Researcher: The target is molybdenum cofactor biosynthesis protein B, MoaB, from Methanobrevibacter: MESETTKQHQDESSNNITCGIITLSDSRDKKEDLSGDYIENELKKRYTVKSREIIKDEKDDLLKSIDEMINNNVDVILTNGGTGLSERDITVESVEKLFDKKIDGFGEIFRHQSYIEIGSGALLSRATAGVYKKCCIFSMPGSPNAVKTALNIIIDELPHIVHHAKK

The starting design is an 87-residue minibinder: SEFLERARELVEEEVEQAREAARRGEERQLDVYLDFLAVAFQKRSGVEMTEEQREELRRLFREGDPSAQAVFLRMVERARRERERRQ

Here is the predicted structure of the unmutated complex.
């Protein structure tokens, strides 16, 4: 019966993915992290959110957070923020230096979708992904539009991507 | 009042961006910011925003109604009070 077959495919890997969330923001006093809240809410529909941090736009803080989450057996880390072109924007360069394998398709699909949504503004849409110590890391801009676009691309694919990263 | 002040600060940027998107006729962008307002609503009230509430906010933003933020905040406070009264 079709419903039993569909249930079996969904059961194979979808409920055992553990996630971490890192928000990079220098603004701490006036705002809570709605982008991180949105990411957490979407992930919790299907997966476990095991760790979540808000850190400054500092390379050392980002690397420390990533290592702590990996040591806590997180399968996937989603970072938002710090992807622009300013001197304070260190995310893309920092995480790309870590990657054992780059997932080039994420950035390419992200900019393609961004171009459809906002046109030439997508030139500035920096996003990257890769595998580091068998953990998948996806880094995206912190704006609501960017976060929604990135999640639309990856959320259904996370079990498949994690499965391949752990081989 | 501290509750409402924190809620206002939480959504200030999203309300501004929703107004701008609506003024430009950018419906996809308006939907994105309404999604984020719904997240803020749930976070502060403990209850999911209803589709009726979402559509009322969409209408207010489309009309350029200056009370949209105040209406949002009253929706949050009312939902929170009703949840607390049941507990």
């Amino acid at each position: 019966m079709e419903s039993e077959t569909t249930k079996q495919h969904q059961d194979e890997s979808s409920n055992n993915i553990t996630c971490g969330i890192i928000t990079l923001s220098d603004s701490r006093d006036k705002k809570e992290d709605l982008s991180g809240d949105y990411i957490e809410n979407e992930l919790k529909k299907r997966y476990t959110v095991k760790s979540r941090e808000i850190i400054k736009d500092e390379k050392d803080d980002l690397l420390k957070s990533i290592d702590e989450m990996i040591n806590n057996n997180v399968d996937v880390i989603l970072t938002n923020g710090g992807t622009g072109l300013s001197e304070r924007d260190i995310t893309v360069e920092s995480v790309e230096k870590l990657f054992d394998k780059k997932i080039d398709g994420f950035g390419e699909i992200f900019r393609h979708q961004s171009y459809i949504e906002i046109g030439s503004g997508a030139l500035l849409s920096r996003a990257t992904a890769g595998v580091y110590k068998k953990c998948c890391i996806f880094s995206m801009p912190g704006s609501p539009n960017a976060v929604k676009t990135a999640l639309n691309i990856i959320i259904d694919e996370l079990p498949h991507i994690v499965h391949h990263a752990k081989k | 009042s501290e509750f409402l002040e924190r809620a206002r600060e939480l959504v200030e940027e999203e309300v501004e961006q929703a107004r701008e998107a609506a003024r430009r006729g950018e419906e996809r962008q308006l939907d994105v910011y309404l999604d984020f307002l719904a997240v803020a609503f749930q976070k502060r009230s403990g209850v999911e925003m209803t589709e009726e509430q979402r559509e009322e906010l969409r209408r207010l933003f489309r009309e350029g109604d200056p009370s949209a933020q105040a209406v949002f905040l009253r929706m949050v406070e009312r939902a929170r009070r009703e949840r607390e009264r049941r507990q």

Where do they meet?

Modeller: Mainly along the binder's third helix. Its F36 lies against the target's L34, S35, Y38 and P144, while its D35, K43 and R44 form salt bridges with the target's K148, D37 and E32, respectively. All structures and binding changes here are computed, not measured. Each round is compared with the reference, the best design so far.

Researcher: What's the binding verdict on L10P, R28E, Y33F and L37F together?

Modeller: Favorable: stronger predicted binding, so this becomes the reference. In the third helix, F37 reaches the target's L34, which L37 did not, and F33 keeps the tyrosine's contact with target P144. Loop residue P10 gives up L34 and only grazes target E32, while E28 makes no lasting contact. The binder shifts, trading its salt bridges to K148 and E32 for one between its K43 and target E40. No single mutation can take the credit.

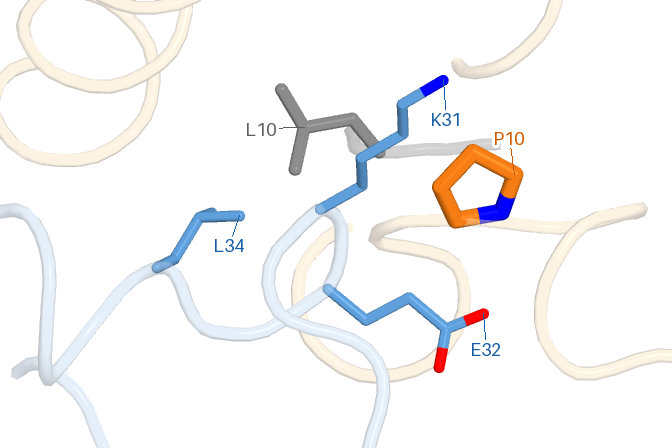
L10P beside target K31, E32 and L34, with the old side chain gray, the new one orange and target residues blue. These views use one predicted model apiece and draw its polar contacts as dashes; the discussion ignores those that don't recur across predictions.

Researcher: State how F37I alters the interaction with the target.

Modeller: The predicted interaction is diminished. Isoleucine loses the phenylalanine's contact with target L34, and the binder moves, breaking the bridge from its K43 to target E40. The shorter, branched side chain probably cannot span the gap, so F37 stays.

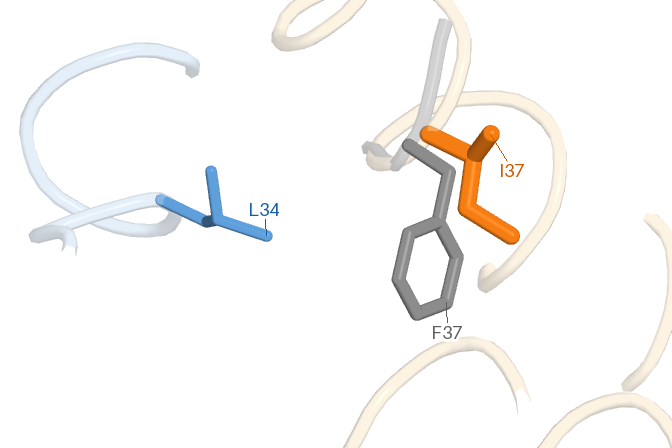
F37I with target L34.

Researcher: What happens to affinity with E14A, Q29K, F33M and F37M?

Modeller: Predicted affinity falls sharply. In the second helix, E14 rested on target L34 and P144, whereas alanine scarcely reaches L34. K29 loosens the glutamine's contact with target N145, M33 retains P144, and M37 loses L34. The pose shifts too. Thinner packing around L34 is a plausible cause, but the mutations can't be separated.

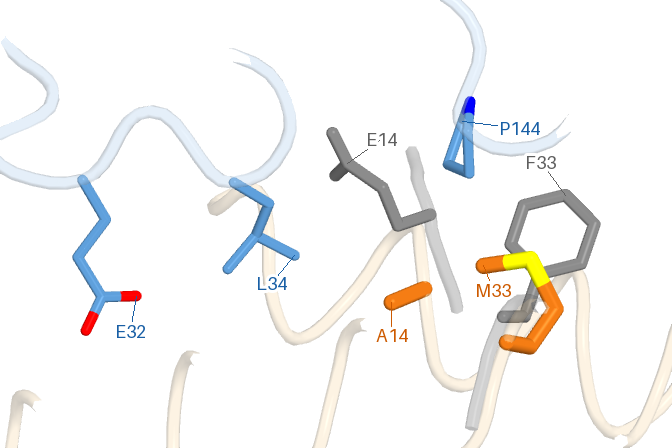
E14A and F33M with target E32, L34 and P144.

Researcher: Does F36Y impair binding?

Modeller: Yes, severely in the prediction, and the binder can no longer be placed with confidence. F36 sits among the target's L34, S35, Y38, P144 and V147. Tyrosine adds only a hydroxyl, which suggests this largely nonpolar pocket has no room or hydrogen-bond partner for it.

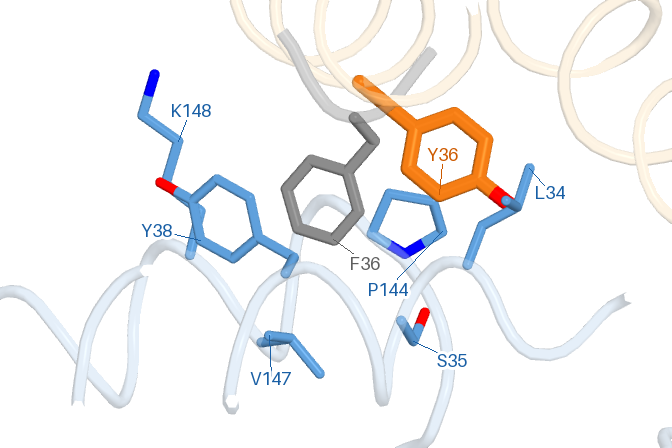
F36Y with target L34, S35, Y38, P144, V147 and K148.

Researcher: What's the verdict on K43E?

Modeller: Unfavorable: weaker predicted binding. Both side chains lean on target D37, but lysine's salt bridge with target E40 gives way to a pair of nearby negative charges. Those acidic neighbors seem to matter more than relieving the repulsion between lysine and target R52.

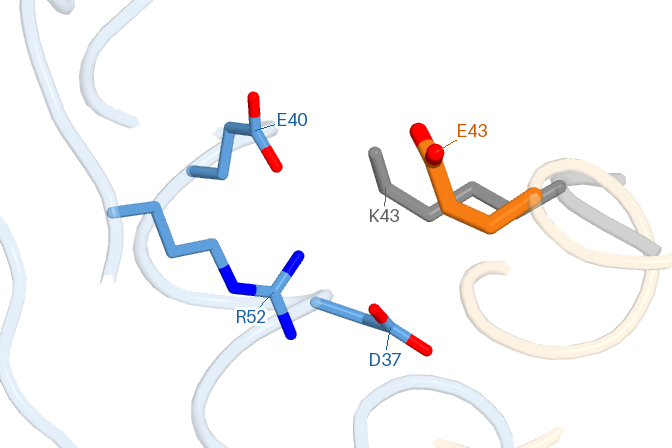
K43E with target D37, E40 and R52.

Researcher: How do A7Y, Q29R, F37Y and V39A alter the interaction?

Modeller: It is greatly diminished in the model, with no reliable pose. In the reference, first-helix A7 brushes target E32, Q29 meets N145, F37 meets L34, and V39 covers D37, Y38 and N41. Trimming the valine or adding a hydroxyl near L34 could hurt, though neither is isolated.

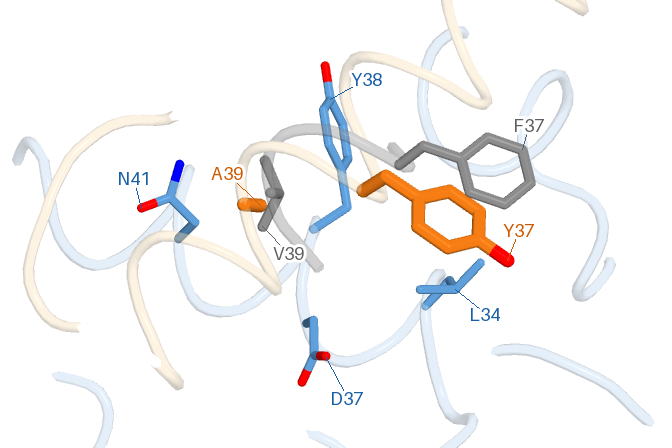
V39A and F37Y with target L34, D37, Y38 and N41.

Researcher: What happens to affinity when P10M is introduced?

Modeller: Predicted affinity falls. Proline hardly touches target E32, while methionine settles against target K31 and the binder's R44 gains contact with E32. These contacts don't explain the drop. Proline's rigid backbone may help shape the binder's loop.

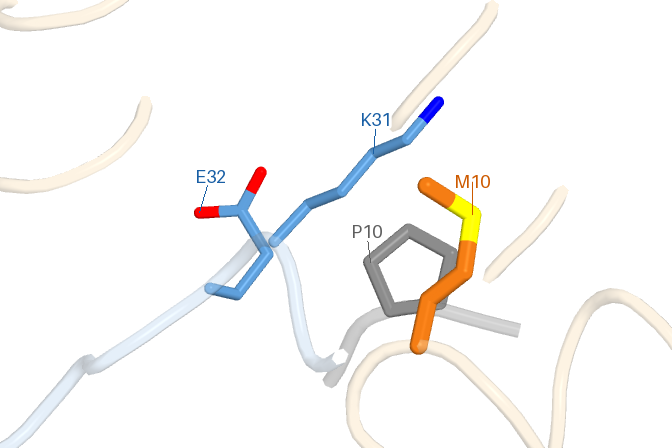
P10M with target K31 and E32.

Researcher: Do R6K, E14D, F36G and A40G impair binding?

Modeller: Yes, predicted binding is badly impaired, and no dependable pose emerges. Previously, R6 touched target D29, E14 lay on L34 and P144, and A40 skimmed L34 and D37. Removing the F36 ring would empty its pocket, and glycines tend to destabilize helices. Either could contribute, as could the other mutations.

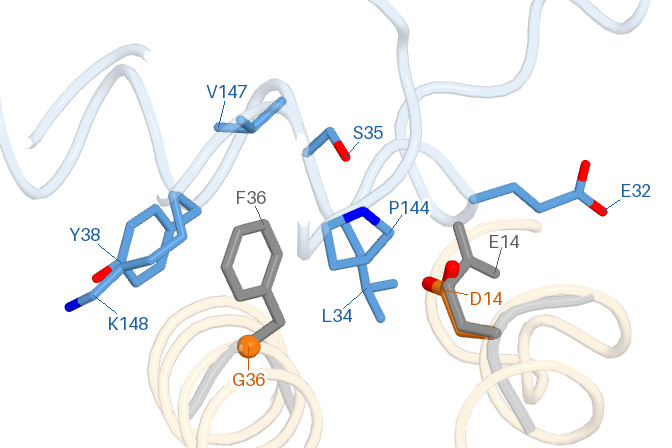
F36G and E14D, with the variant laid onto the reference pose, beside target E32, L34, S35, Y38, P144, V147 and K148.

Researcher: What's the binding verdict on R6Q?

Modeller: Indifferent: no real predicted change, and the reference stays. Glutamine gives up the arginine's contact with target D29, so this first-helix contact appears dispensable.

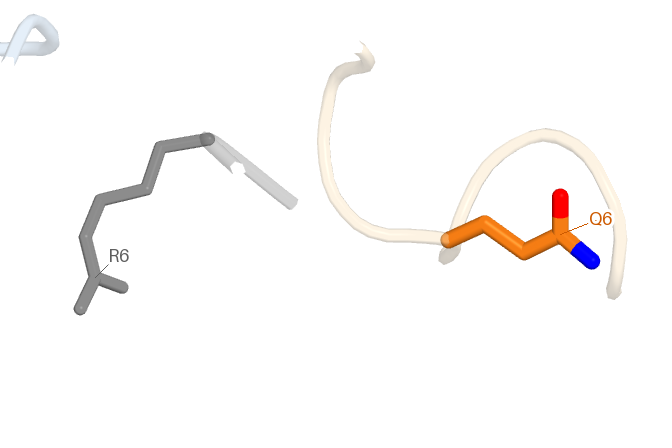
R6Q, with the old binder laid onto the new pose and no target residue close enough to draw.

Researcher: State how P10K alters the interaction.

Modeller: The modelled interaction is greatly diminished. Lysine finds no stable partner on the target, but losing proline's faint touch on E32 hardly accounts for so much. As with methionine, the cause may lie in the binder's own loop.

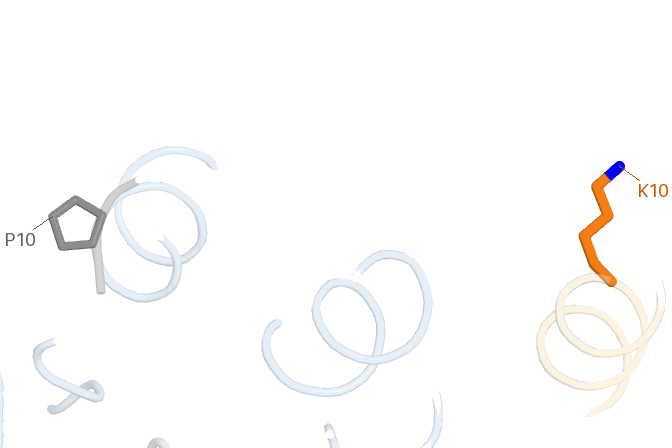
P10K, with the old binder laid onto the new pose and no target residue near enough to show.

Researcher: What happens to affinity with A7K, Q29H, V39L and R44Q?

Modeller: It is expected to fall steeply. K7 loses alanine's light touch on target E32, while H29 and L39 keep their predecessors' partners. Q44 drops both the arginine's salt bridge to target D37 and its hydrogen bond to the backbone of target K31. That is the clearest loss, though the other mutations may share the blame.

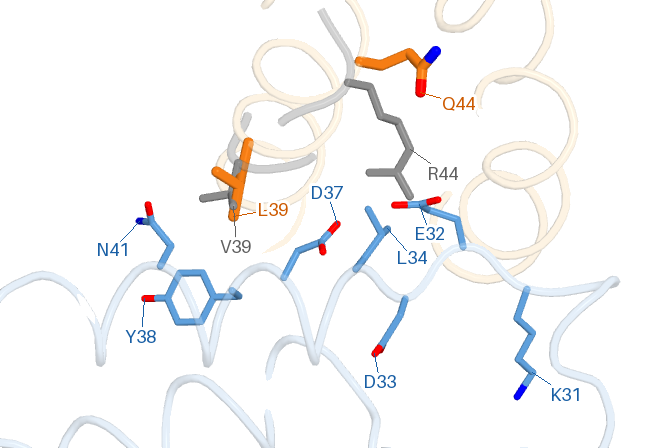
V39L and R44Q with target K31, E32, D33, L34, D37, Y38 and N41.

Researcher: Does P10Y impair binding?

Modeller: Yes, predicted binding is impaired. Tyrosine lies against target E32 and L34, covering more than proline does, but the binder's R44 loses its hydrogen bond to the K31 backbone. With methionine and lysine also faring worse, loop shape seems more valuable here than direct contact.

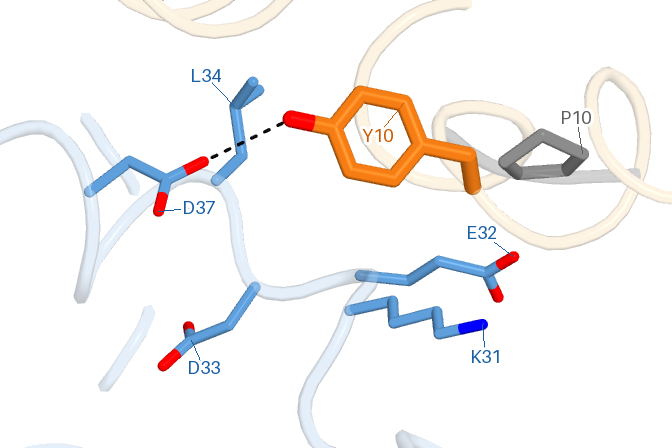
P10Y with target K31, E32, D33, L34 and D37.

Researcher: What's the verdict on A7Y, P10V, F33M and F36E?

Modeller: Strongly unfavorable: much weaker predicted binding, with no trustworthy pose. The mutations alter both residues that graze target E32, remove the F33 ring from target P144, and put a charge where F36 filled its pocket. Burying glutamate is likely costly, but its share is unknown.

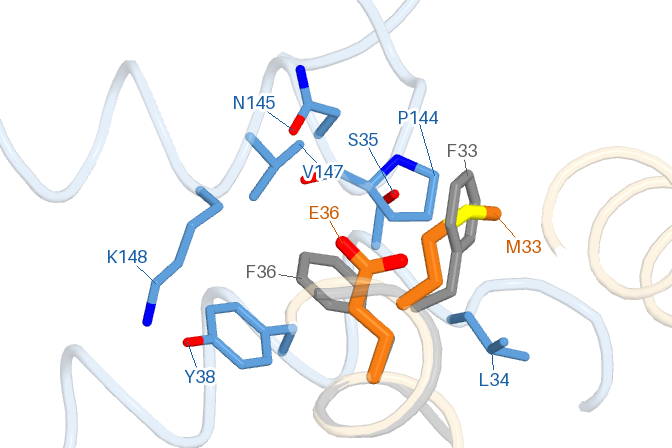
F36E and F33M, with the variant laid onto the reference pose, beside target L34, S35, Y38, P144, N145, V147 and K148.

Researcher: How does A40H alter the interaction?

Modeller: The predicted interaction is enhanced, and this becomes the reference. Alanine only skimmed target L34 and D37. From the same spot in the third helix, histidine nestles against target K31, E32 and L34 and hydrogen-bonds to D37 and the K31 backbone. Its polar ring appears to fill unused space while satisfying polar neighbors. That evidently outweighs the binder's V32 leaving target P144 and its K43 nearing the like-charged target K44.

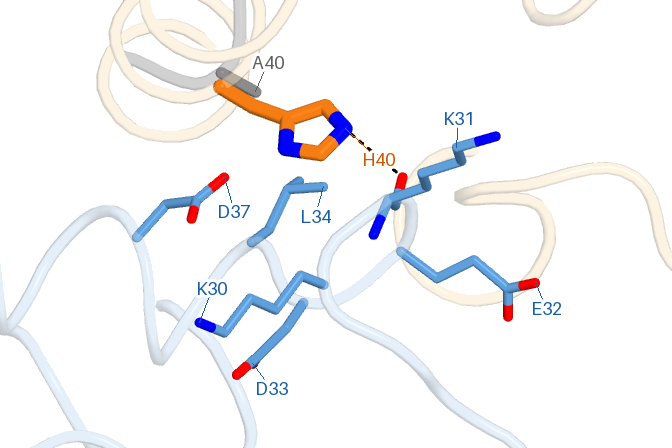
A40H with target K30, K31, E32, D33, L34 and D37.

Researcher: What happens to affinity when E14Y is introduced?

Modeller: Predicted affinity falls. Tyrosine keeps the contacts with target L34 and P144 and hydrogen-bonds to target R28 and S35. However, the salt bridges to R28 from both E14 and the binder's neighboring E13 disappear. That charge pairing is probably worth more than the new bonds, even with binder D35 regaining target K148.

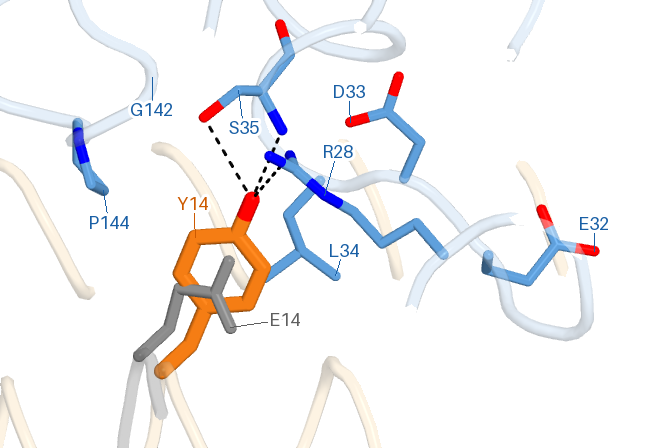
E14Y with target R28, E32, D33, L34, S35, G142 and P144.

Researcher: Do V11R, E13H, V32M and V39W impair binding?

Modeller: Yes, heavily in the prediction, and the pose becomes uncertain. In the reference, V11 touches target L34, E13 pairs with R28, V32 meets N145 and K148, and V39 fits against D37, Y38 and N41. Tryptophan may crowd that last patch, and histidine removes an acid facing R28, but no one cause is established.

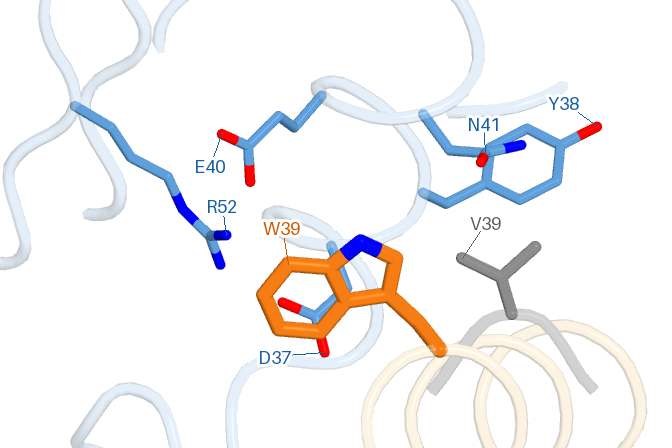
V39W, with the variant laid onto the reference pose, beside target D37, Y38, E40, N41 and R52.

Researcher: Which design is best overall?

Modeller: The one carrying L10P, R28E, Y33F, L37F and A40H, which has a confidently modelled interface and is predicted to bind far better than the start: SEFLERAREPVEEEVEQAREAARRGEEEQLDVFLDFFAVHFQKRSGVEMTEEQREELRRLFREGDPSAQAVFLRMVERARRERERRQ

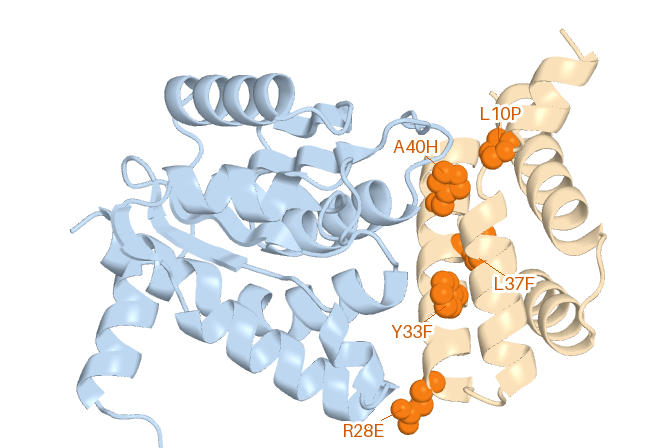
The final complex, with the target pale blue, the binder pale orange and side chains that differ from the start as orange spheres.

Researcher: What does this target want from a binder?

Modeller: The predictions favor a nonpolar center on the binder's third helix: F36 in the pocket formed by target L34, Y38, P144 and V147, and F37 reaching L34. F33 and V39 flank it, though their individual value is less certain. At position 40, they favor histidine, which both packs and hydrogen-bonds near target K31 and D37.

Around that center, they favor complementary charges: binder E13 and E14 facing target R28, K43 facing E40, and probably R44 facing D37. Proline suits loop position 10, while position 6 tolerates glutamine. They disfavor even an added hydroxyl at 36, isoleucine at 37, an acid at 43, and giving up P10 or E14 for a larger side chain just because it touches more of the target.